# Reshaping a nanobody against a Streptomyces acetyltransferase

The starting design is a 118-residue nanobody that sits against a mostly helical surface of its target, a GNAT family acetyltransferase from Streptomyces. All structures and binding outcomes here are computed, not measured.

Target sequence: MTPVLHTERLTFRPYRPEDEDVFVALLRDEEVCRWMGQERVPEADLRTLFRAILTDVYPQHRFDVWGLWREEVYVGHAEVKKTGNADGHELITALAPQYWGRGLGTEVVRGLLRHAADNLGRKEAYGMVGADNTASLAMCRRLGFRHVRDVVGDDGTVTRLVVIPTTDPD

Starting nanobody: QVQLQESGGGLVQAGGSLRLSCAASGYDVSERVNGWYRQAPGKEREFVAAITISGKINYADSVKGRFTISRDNAKNTVYLQMNSLKPEDTAVYYCAALDIDGRYRFYWGQGTQVTVSS

Predicted complex (target, then binder):
């Protein structure tokens, strides 16, 4: 149900059981956790999450989740899912640090926007970016995201809700 | 708000049995991934068992055949039946719920002590 997507350099492919180790390694990476605004969690928790993606998310069509591949090399993770912070869908991305600074983050976001427009019929998509994540906020500004509001978590952390049209409005 | 409360821990002799319960509020247990984890003193928290939304079950190798996870949707409760207990099973046991629709947030109970004497 989650479709395979293609961009200039990347293939967005639904996860398979053999991808568990690369998924866990990505999301335990300290720099990736910092970029996503998430604390590093035990490995077993990420394995439970990965298995739930395969057993619950895909079969129930709850949301779309991909591994990101440059040819046969795993470079990152992407999701498009409903959010409790707005009436709409949130884009979630993470790339391994060795692939940062090469325009791949922008390429992933544009691929997700195309998918949201063409396959989900959405006119807008959202992002949640830590208020102190200046690099991610700068990327969002370059892509044309607008700030909607701040969201304060239970632990006092501040996350910025941002929004972008899935296609050019004019 | 999601809240989880464990009960059923205690002191038991090796070879004995205990049944842990996890009463959930703020969500239906059928709507989230539910699990049991344990932590012995001086060790990292480790996975014990999980039951997914679709009802698929996974166990740690160390407990397969001895422990059974289940849930009762009418009572909104998740259980861990622990049989053939060993001193190595001594730990604080935590139930957990995973919210897969958001940012993969885990919710944890406060834990219940299980002590297995030799």
């Amino acid at each position: 149900m989650t479709p395979v997507l293609h961009t200039e350099r990347l293939t967005f492919r639904p996860y398979r059981p053999e991808d568990e180790d690369v998924f866990v390694a990505l999301l335990r990476d300290e720099e990736v956790c910092r970029w996503m605004g998430q604390e590093r969690v035990p490995e077993a928790d990420l394995r439970t999450l990965f298995r739930a993606i395969l057993t619950d998310v895909y079969p129930q069509h709850r949301f779309d989740v991909w591994g990101l591949w440059r040819e046969e090399v795993y470079v990152g993770h992407a999701e498009v899912k409903k959010t409790g912070n707005a009436d709409g869908h949130e884009l979630i991305t993470a790339l391994a640090p060795q692939y940062w600074g090469r325009g791949l983050g922008t390429e992933v976001v544009r691929g997700l926007l195309r998918h949201a427009a063409d396959n989900l019929g959405r006119k807008e998509a959202y992002g949640m970016v830590g208020a102190d994540n200046t690099a991610s906020l700068a990327m969002c500004r370059r892509l044309g995201f607008r700030h909607v509001r701040d969201v304060v978590g239970d632990d006092g952390t501040v996350t910025r809700l941002v929004v972008i049209p899935t296609t050019d409005p004019d | 708000q999601v809240q989880l409360q464990e009960s059923g821990g205690g002191l038991v002799q090796a070879g004995g049995s205990l049944r842990l319960s996890c009463a959930a509020s703020g969500y239906d247990v059928s709507e989230r991934v539910n699990g049991w984890y344990r932590q012995a003193p001086g060790k990292e928290r480790e996975f014990v068992a999980a039951i997914t939304i679709s009802g698929k079950i996974n166990y740690a190798d160390s407990v397969k055949g001895r422990f059974t996870i289940s849930r009762d949707n009418a009572k909104n409760t998740v259980y861990l039946q622990m049989n053939s207990l060993k001193p190595e099973d001594t730990a604080v046991y935590y139930c957990a719920a995973l919210d897969i629709d958001g940012r993969y947030r885990f919710y944890w109970g406060q834990g219940t002590q299980v002590t297995v004497s030799s």

Numbering runs sequentially along each chain, not by an antibody scheme. The binder's CDR2 residues Thr52, Ile53 and Ser54 hydrogen-bond to target Asp56. In CDR3, Asp101 forms a salt bridge with target Arg62, Arg103 does so with target Glu90, and Tyr104 lies against target Leu49, Phe63 and Glu79. Binder Tyr37, Phe106 and Trp108 cover a helical patch at target Ala44, Asp45 and Thr48. This design is the first running best.

## R103F

Is R103F predicted to be an upgrade or a downgrade for binding? A downgrade, so it is dropped.

Binder Arg103 pairs with target Glu90 and hydrogen-bonds to the backbone of target Met128. Phenylalanine can do neither and rests against target Met36, Gln38 and Ile92, while binder Tyr104 loses target Phe63. The new packing apparently fails to repay these losses, and the ring may disturb its neighbour.

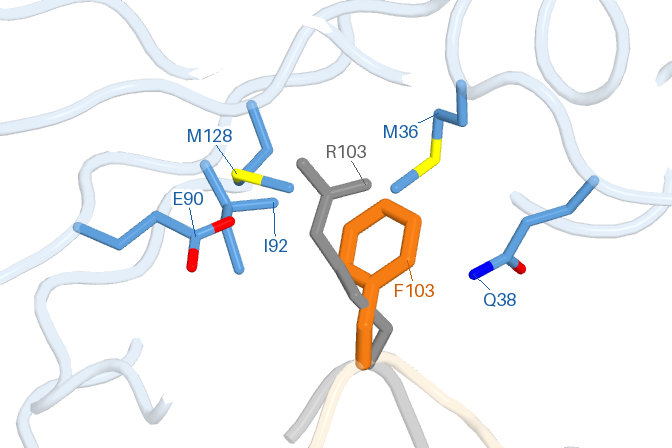
R103F, with the old side chain gray, the new one orange, and target Met36, Gln38, Glu90, Ile92 and Met128 blue. Dashes in these pictures mark polar contacts in a single prediction; a bond that most other predictions lack is treated as absent in the text.

## S54D+L98K+D101V

Is it true that S54D+L98K+D101V would outperform the running best? No, it is predicted to bind far worse.

No reliable pose emerges, so only the old contacts offer clues. Binder Asp54 brings a negative charge toward target Asp56, Lys98 puts a charge where leucine met target Leu49, and Val101 cannot keep the salt bridge to target Arg62. Any of these could contribute.

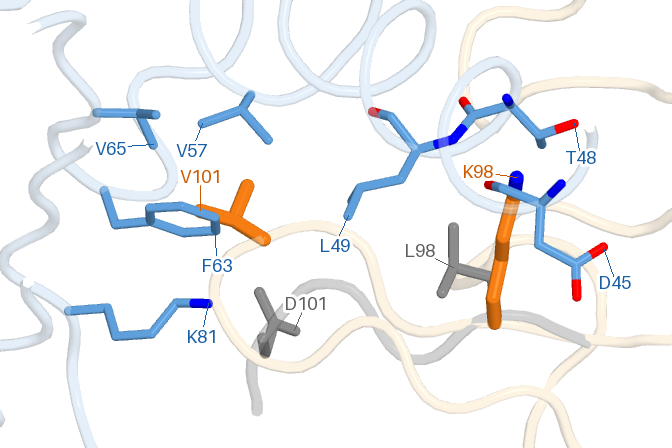
D101V and L98K laid onto the earlier design's pose, with target residues including Leu49, Val57 and Phe63.

## L98K+I100A+Y104T

Is L98K+I100A+Y104T expected to keep, gain or lose binding? It is likely to lose a great deal.

These CDR3 positions supplied nonpolar contact: Leu98 with target Leu49, Ile100 with target Val57 and Arg62, and Tyr104 with target Leu49 and Phe63. Charging one side chain and shrinking the others plausibly undermines that packing, though the variant cannot be placed with confidence.

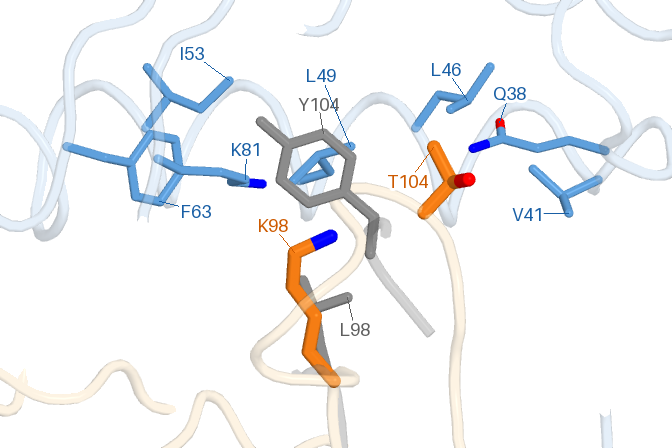
Y104T and L98K laid onto the earlier design's pose, with target residues including Leu49, Ile53 and Phe63.

## V33L+K56Q+Y104N

Would V33L+K56Q+Y104N be a stronger or a weaker candidate? Neither; its predicted binding is about equal, and the starting design stays.

In CDR1, Leu33 firms up a glancing contact with target Thr48, while Gln56 in CDR2 only grazes target Thr55. Binder Asn104 loses the tyrosine's contacts, and Thr52 its hydrogen bond to target Asp56. Framework Glu44 and Arg45 reach target Pro42, with Arg45 also pairing with target Asp45. Gains may be offsetting losses.

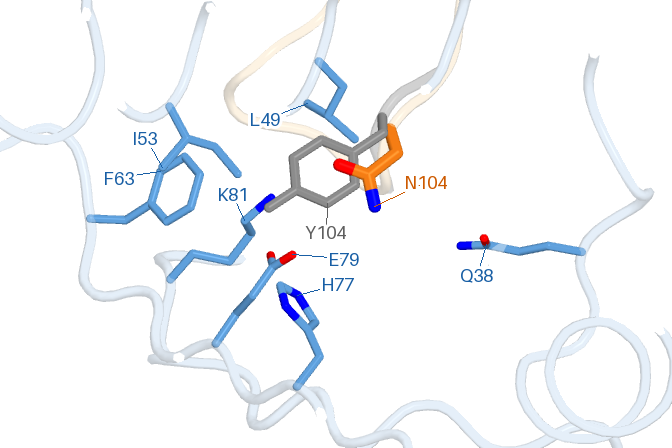
Y104N, with target residues including Leu49, Phe63 and Glu79.

## V33L+Y104I+F106L

Is V33L+Y104I+F106L modelled to bind more tightly than the running best? No, less tightly.

Binder Leu33 meets target Thr48 and Ala52. Ile104 keeps target Leu49 and gains a backbone hydrogen bond to target Gln38, but gives up target Phe63 and Glu79. Leu106 touches target Pro42 and Asp45, while binder Tyr37 loses its bond to target Thr48 and Trp108 leaves target Asp45. Together, the aliphatic replacements seem to fit less well than the rings.

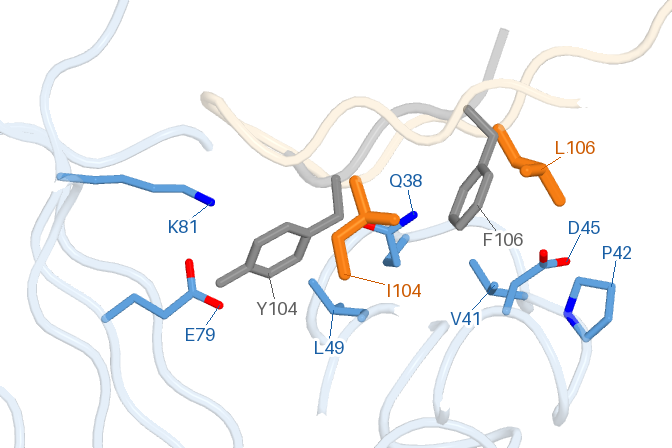
Y104I and F106L, with target residues including Gln38, Pro42, Asp45 and Leu49.

## I53V

For predicted binding, is I53V an upgrade or a downgrade? Neither; it is a sideways move and is not kept.

Valine preserves this CDR2 position's packing and backbone hydrogen bond with target Asp56, which suggests that isoleucine's extra carbon adds little. New contacts from binder Tyr37 and Arg45 to target Asp45 bring no clear benefit.

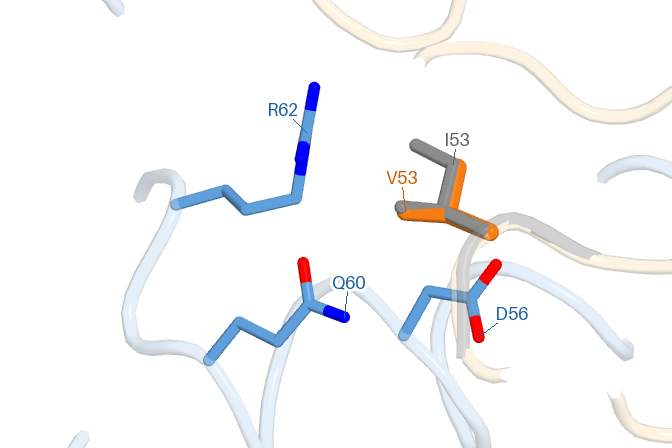
I53V, with target Asp56, Gln60 and Arg62.

## T52R+I53T+S54Y

Is it true that T52R+I53T+S54Y would beat the running best? No, its computed binding falls far short.

All three original CDR2 residues hydrogen-bond to target Asp56. Arginine might seem a natural partner for that carboxylate, but it and tyrosine are much larger than the residues they replace and may crowd the loop. Without a dependable pose, this remains a guess.

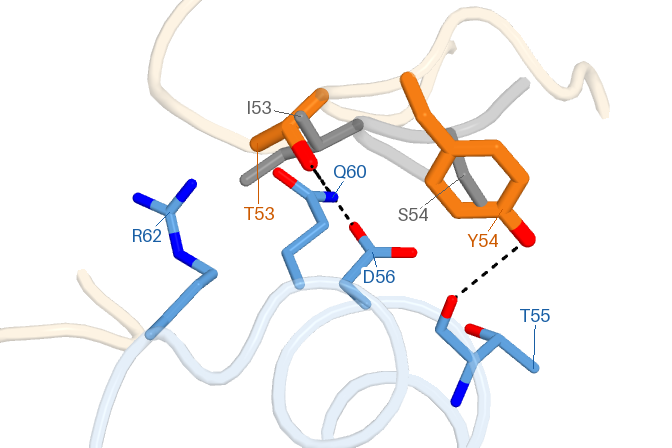
S54Y and I53T, with target Thr55, Asp56, Gln60 and Arg62.

## K56V

Should we expect K56V to keep, gain or lose binding? It is likely to gain, and it becomes the running best.

This CDR2 position rests against target Thr55 both before and after, so the contacts do not explain the gain. Possibly a compact, uncharged valine meets the threonine at less cost than a long, flexible lysine.

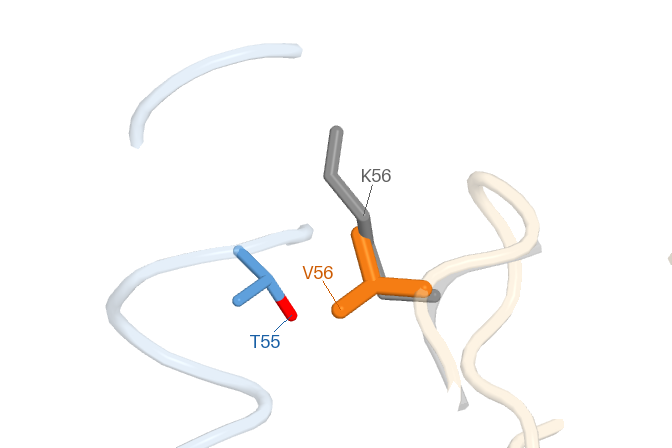
K56V, with target Thr55.

## F106L

Would F106L make a stronger or a weaker candidate? Weaker, by prediction.

In CDR3, Phe106 lies against target Asp45, which leucine hardly reaches. Some packing appears elsewhere, but binder Tyr37 and Thr52 lose their hydrogen bonds to target Thr48 and Asp56, and binder Tyr104 loses target Phe63. The broad ring may help seat the wider interface.

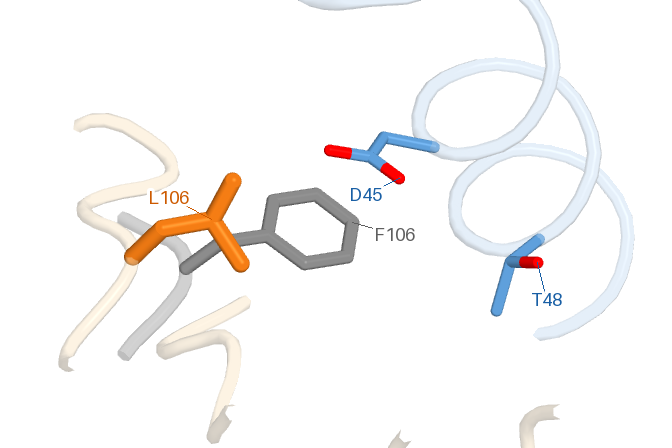
F106L, with target Asp45 and Thr48.

## T52A+S54T

Is T52A+S54T predicted to bind more tightly than the running best? Yes, and both replacements are carried forward.

Binder Ala52 gives up a hydrogen bond to target Asp56. Thr54 keeps serine's bonds to that aspartate and the backbone of target Thr55, and adds packing against target Asp56 and Gln60. Binder Tyr37 and Phe106 also settle against target Thr48, though Ile100 leaves target Val57. Keeping the hydroxyl while adding a methyl may help, but the two replacements' effects cannot be separated.

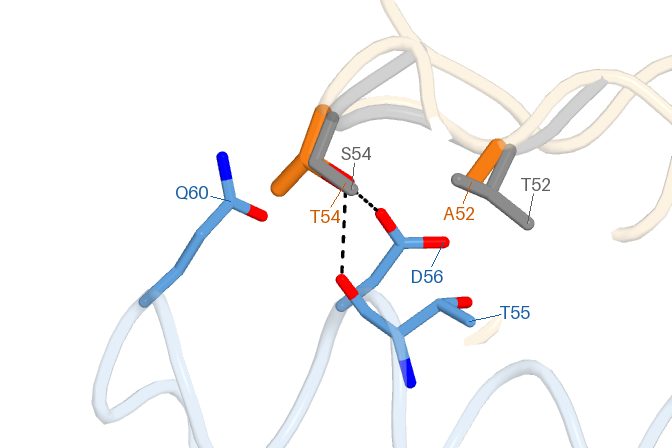
S54T and T52A, with target Thr55, Asp56 and Gln60.

## V56F+G102A

Is V56F+G102A an upgrade or a downgrade in modelled binding? Neither, so the running best stands.

Binder Phe56 touches target Thr55 as valine did, finding no further partner for its ring. In CDR3, Ala102 loses glycine's backbone hydrogen bond to target Lys81. Either both changes matter little or their effects cancel.

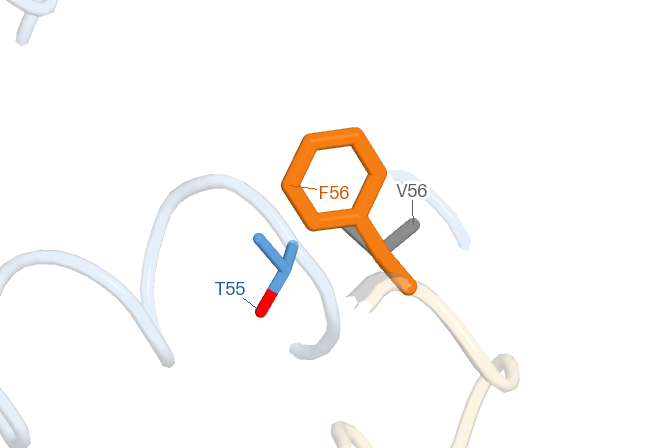
V56F, with target Thr55.

## I100Q+D101Q

Is it true that I100Q+D101Q would outdo the running best? No, it is expected to bind far worse.

Both CDR3 residues engage target Arg62, Ile100 through packing and Asp101 through a salt bridge. Glutamine offers neither the branched nonpolar surface nor the negative charge. Losing hold of that arginine is a plausible cause, although no trustworthy pose is available to show it.

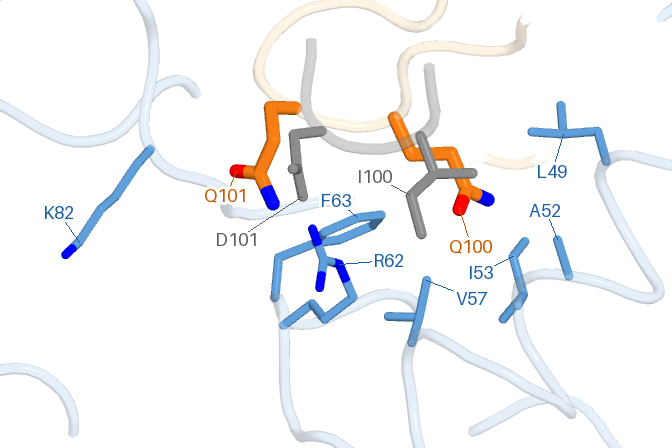
I100Q and D101Q, with target residues including Val57, Arg62 and Phe63.

## T54H+V56S

Is T54H+V56S expected to keep, gain or lose binding? It is likely to lose heavily.

Binder His54 retains the hydrogen bonds, but its packing shifts from target Asp56 and Gln60 to target Thr55, which Ser56 now only brushes. Farther away, binder Tyr37 and Phe106 lose packing with target Thr48, and Arg45 with target Pro42. Hydrogen bonds from CDR2 seem insufficient without a close fit around them.

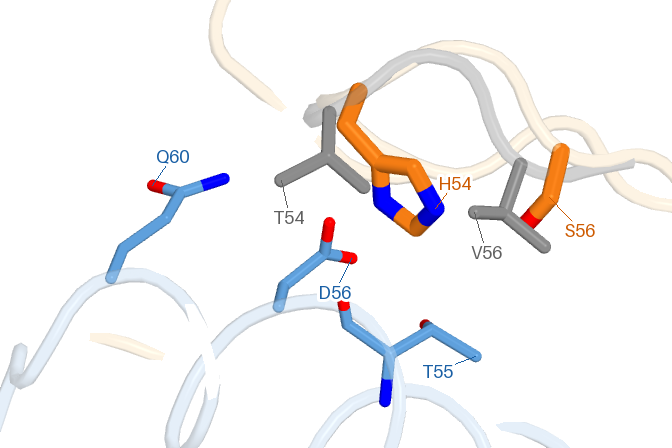
T54H and V56S, with target Thr55, Asp56 and Gln60.

## N58Q+I100V+R103G

Would N58Q+I100V+R103G be a stronger or a weaker candidate? Stronger, the prediction says, and it becomes the running best.

In CDR2, the longer Gln58 reaches target Arg51, whereas asparagine only skimmed target Thr55. Binder Val100 stays against target Arg62. Binder Arg103 had already lost its salt bridge and merely grazed target Met128, so glycine probably sacrifices little, although neighbouring Gly102 loses its bond to target Lys81. Framework Glu44 also comes near the like-charged target Glu43. No single replacement can be credited.

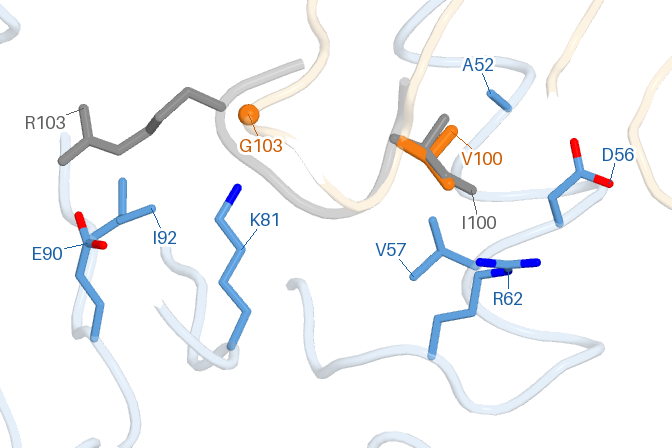
I100V and R103G, with target residues including Arg62, Lys81 and Glu90.

## S30D

Is S30D computed to bind more tightly than the running best? No, about as tightly, and it is not adopted.

Neither serine nor aspartate at this CDR1 position makes lasting contact with the target. Binder Glu44 no longer sits close to target Glu43, but that brings no evident advantage.

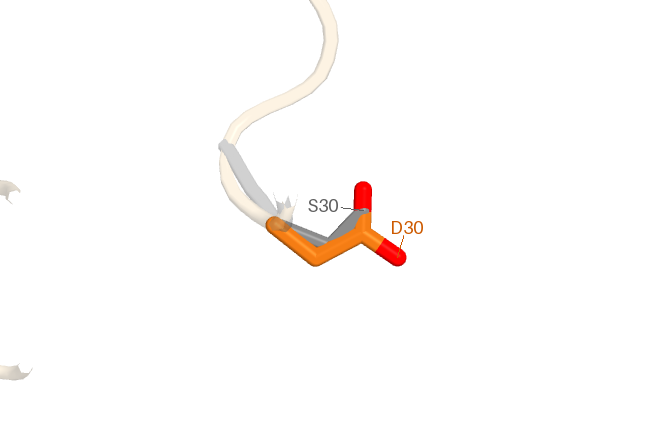
S30D, with no target residue near enough to be drawn.

## V33F+F106I

Is V33F+F106I a predicted upgrade or downgrade? A large downgrade.

Binder Phe33 presses against target Thr48, Arg51 and Ala52, where valine made little contact. Ile106 keeps target Asp45 but loses target Thr48. Binder Glu44 also loses a salt bridge to target Arg28, Thr54 its packing with target Asp56, and Trp108 its contact with target Asp45. Added bulk in CDR1, the missing CDR3 ring, or both may unsettle the fit.

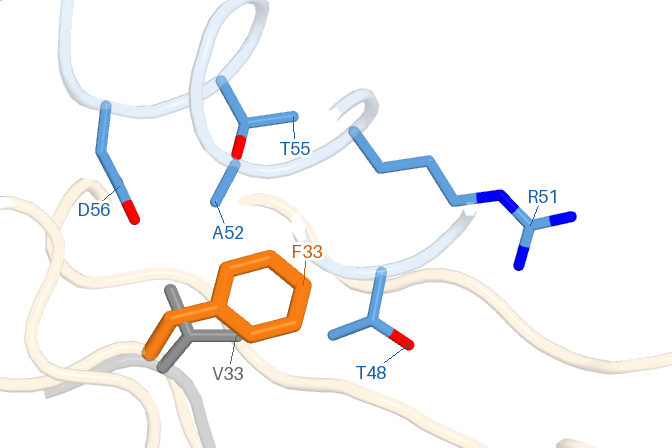
V33F, with target residues including Thr48, Arg51 and Ala52.

## V56I+D101K+Y104V

Is it true that V56I+D101K+Y104V would surpass the running best? No, its predicted binding is far poorer.

The variant finds no convincing pose. Binder Ile56 is a mild change beside target Thr55, but Lys101 reverses the charge facing target Arg62, and Val104 lacks the ring and hydroxyl that suited target Phe63 and Glu79. The CDR3 replacements are the likelier causes.

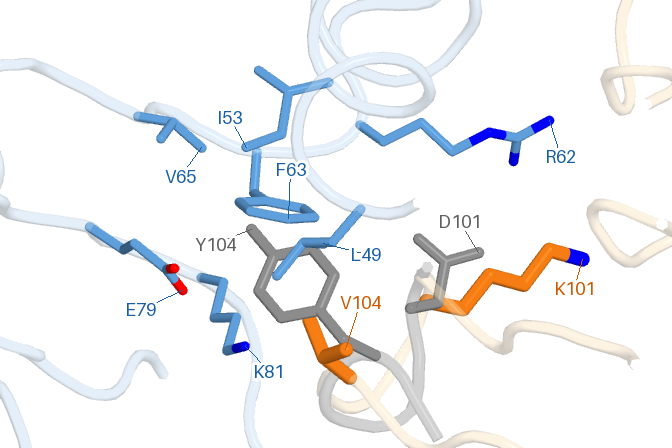
Y104V and D101K, with target residues including Leu49, Arg62, Phe63 and Glu79.

## T52A+S54T+K56V+N58Q+I100V+R103G

Which design comes out best overall? The one carrying these six replacements, which has a confidently modelled interface and is predicted to bind far better than the start.

Final nanobody: QVQLQESGGGLVQAGGSLRLSCAASGYDVSERVNGWYRQAPGKEREFVAAIAITGVIQYADSVKGRFTISRDNAKNTVYLQMNSLKPEDTAVYYCAALDVDGGYRFYWGQGTQVTVSS

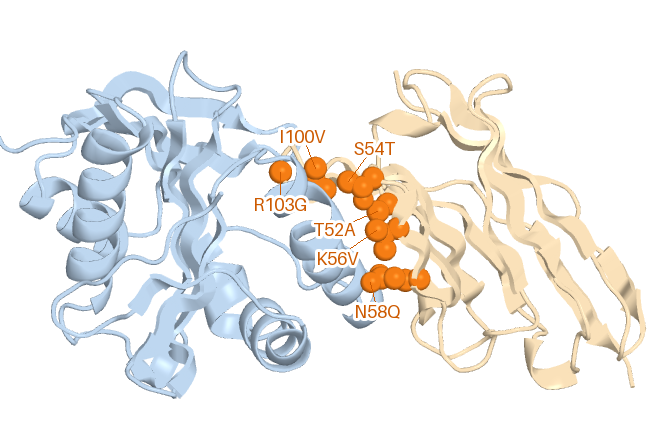
The whole final complex, with the target pale blue, the binder pale orange, and side chains that differ from the start as orange spheres.

What, then, does this target want from a binder? The predictions favor a compact CDR2 around target Thr55 and Asp56: isoleucine or valine at binder position 53, threonine at 54 together with alanine at 52, and a nonpolar residue such as valine at 56. Glutamine at 58 extends the contact to target Arg51.

In CDR3, they favor leucine at 98, with a branched nonpolar residue at 100 and aspartate at 101 to hold target Arg62. Position 103 can be as small as glycine. Tyr104 spans target Leu49, Phe63 and Glu79, though one combination loses it at no net cost. Binder Phe106 and framework Tyr37 and Trp108 provide aromatic cover for target Asp45 and Thr48, while framework Glu44 and Arg45 pair with target Arg28 and Asp45.

The predictions argue directly against phenylalanine at binder position 103 and leucine at 106. Less certainly, because these replacements came in groups, they disfavor bulk at 52, bulk or negative charge at 54, lysine at 98, a ring at 33, and removal of the negative charge at 101.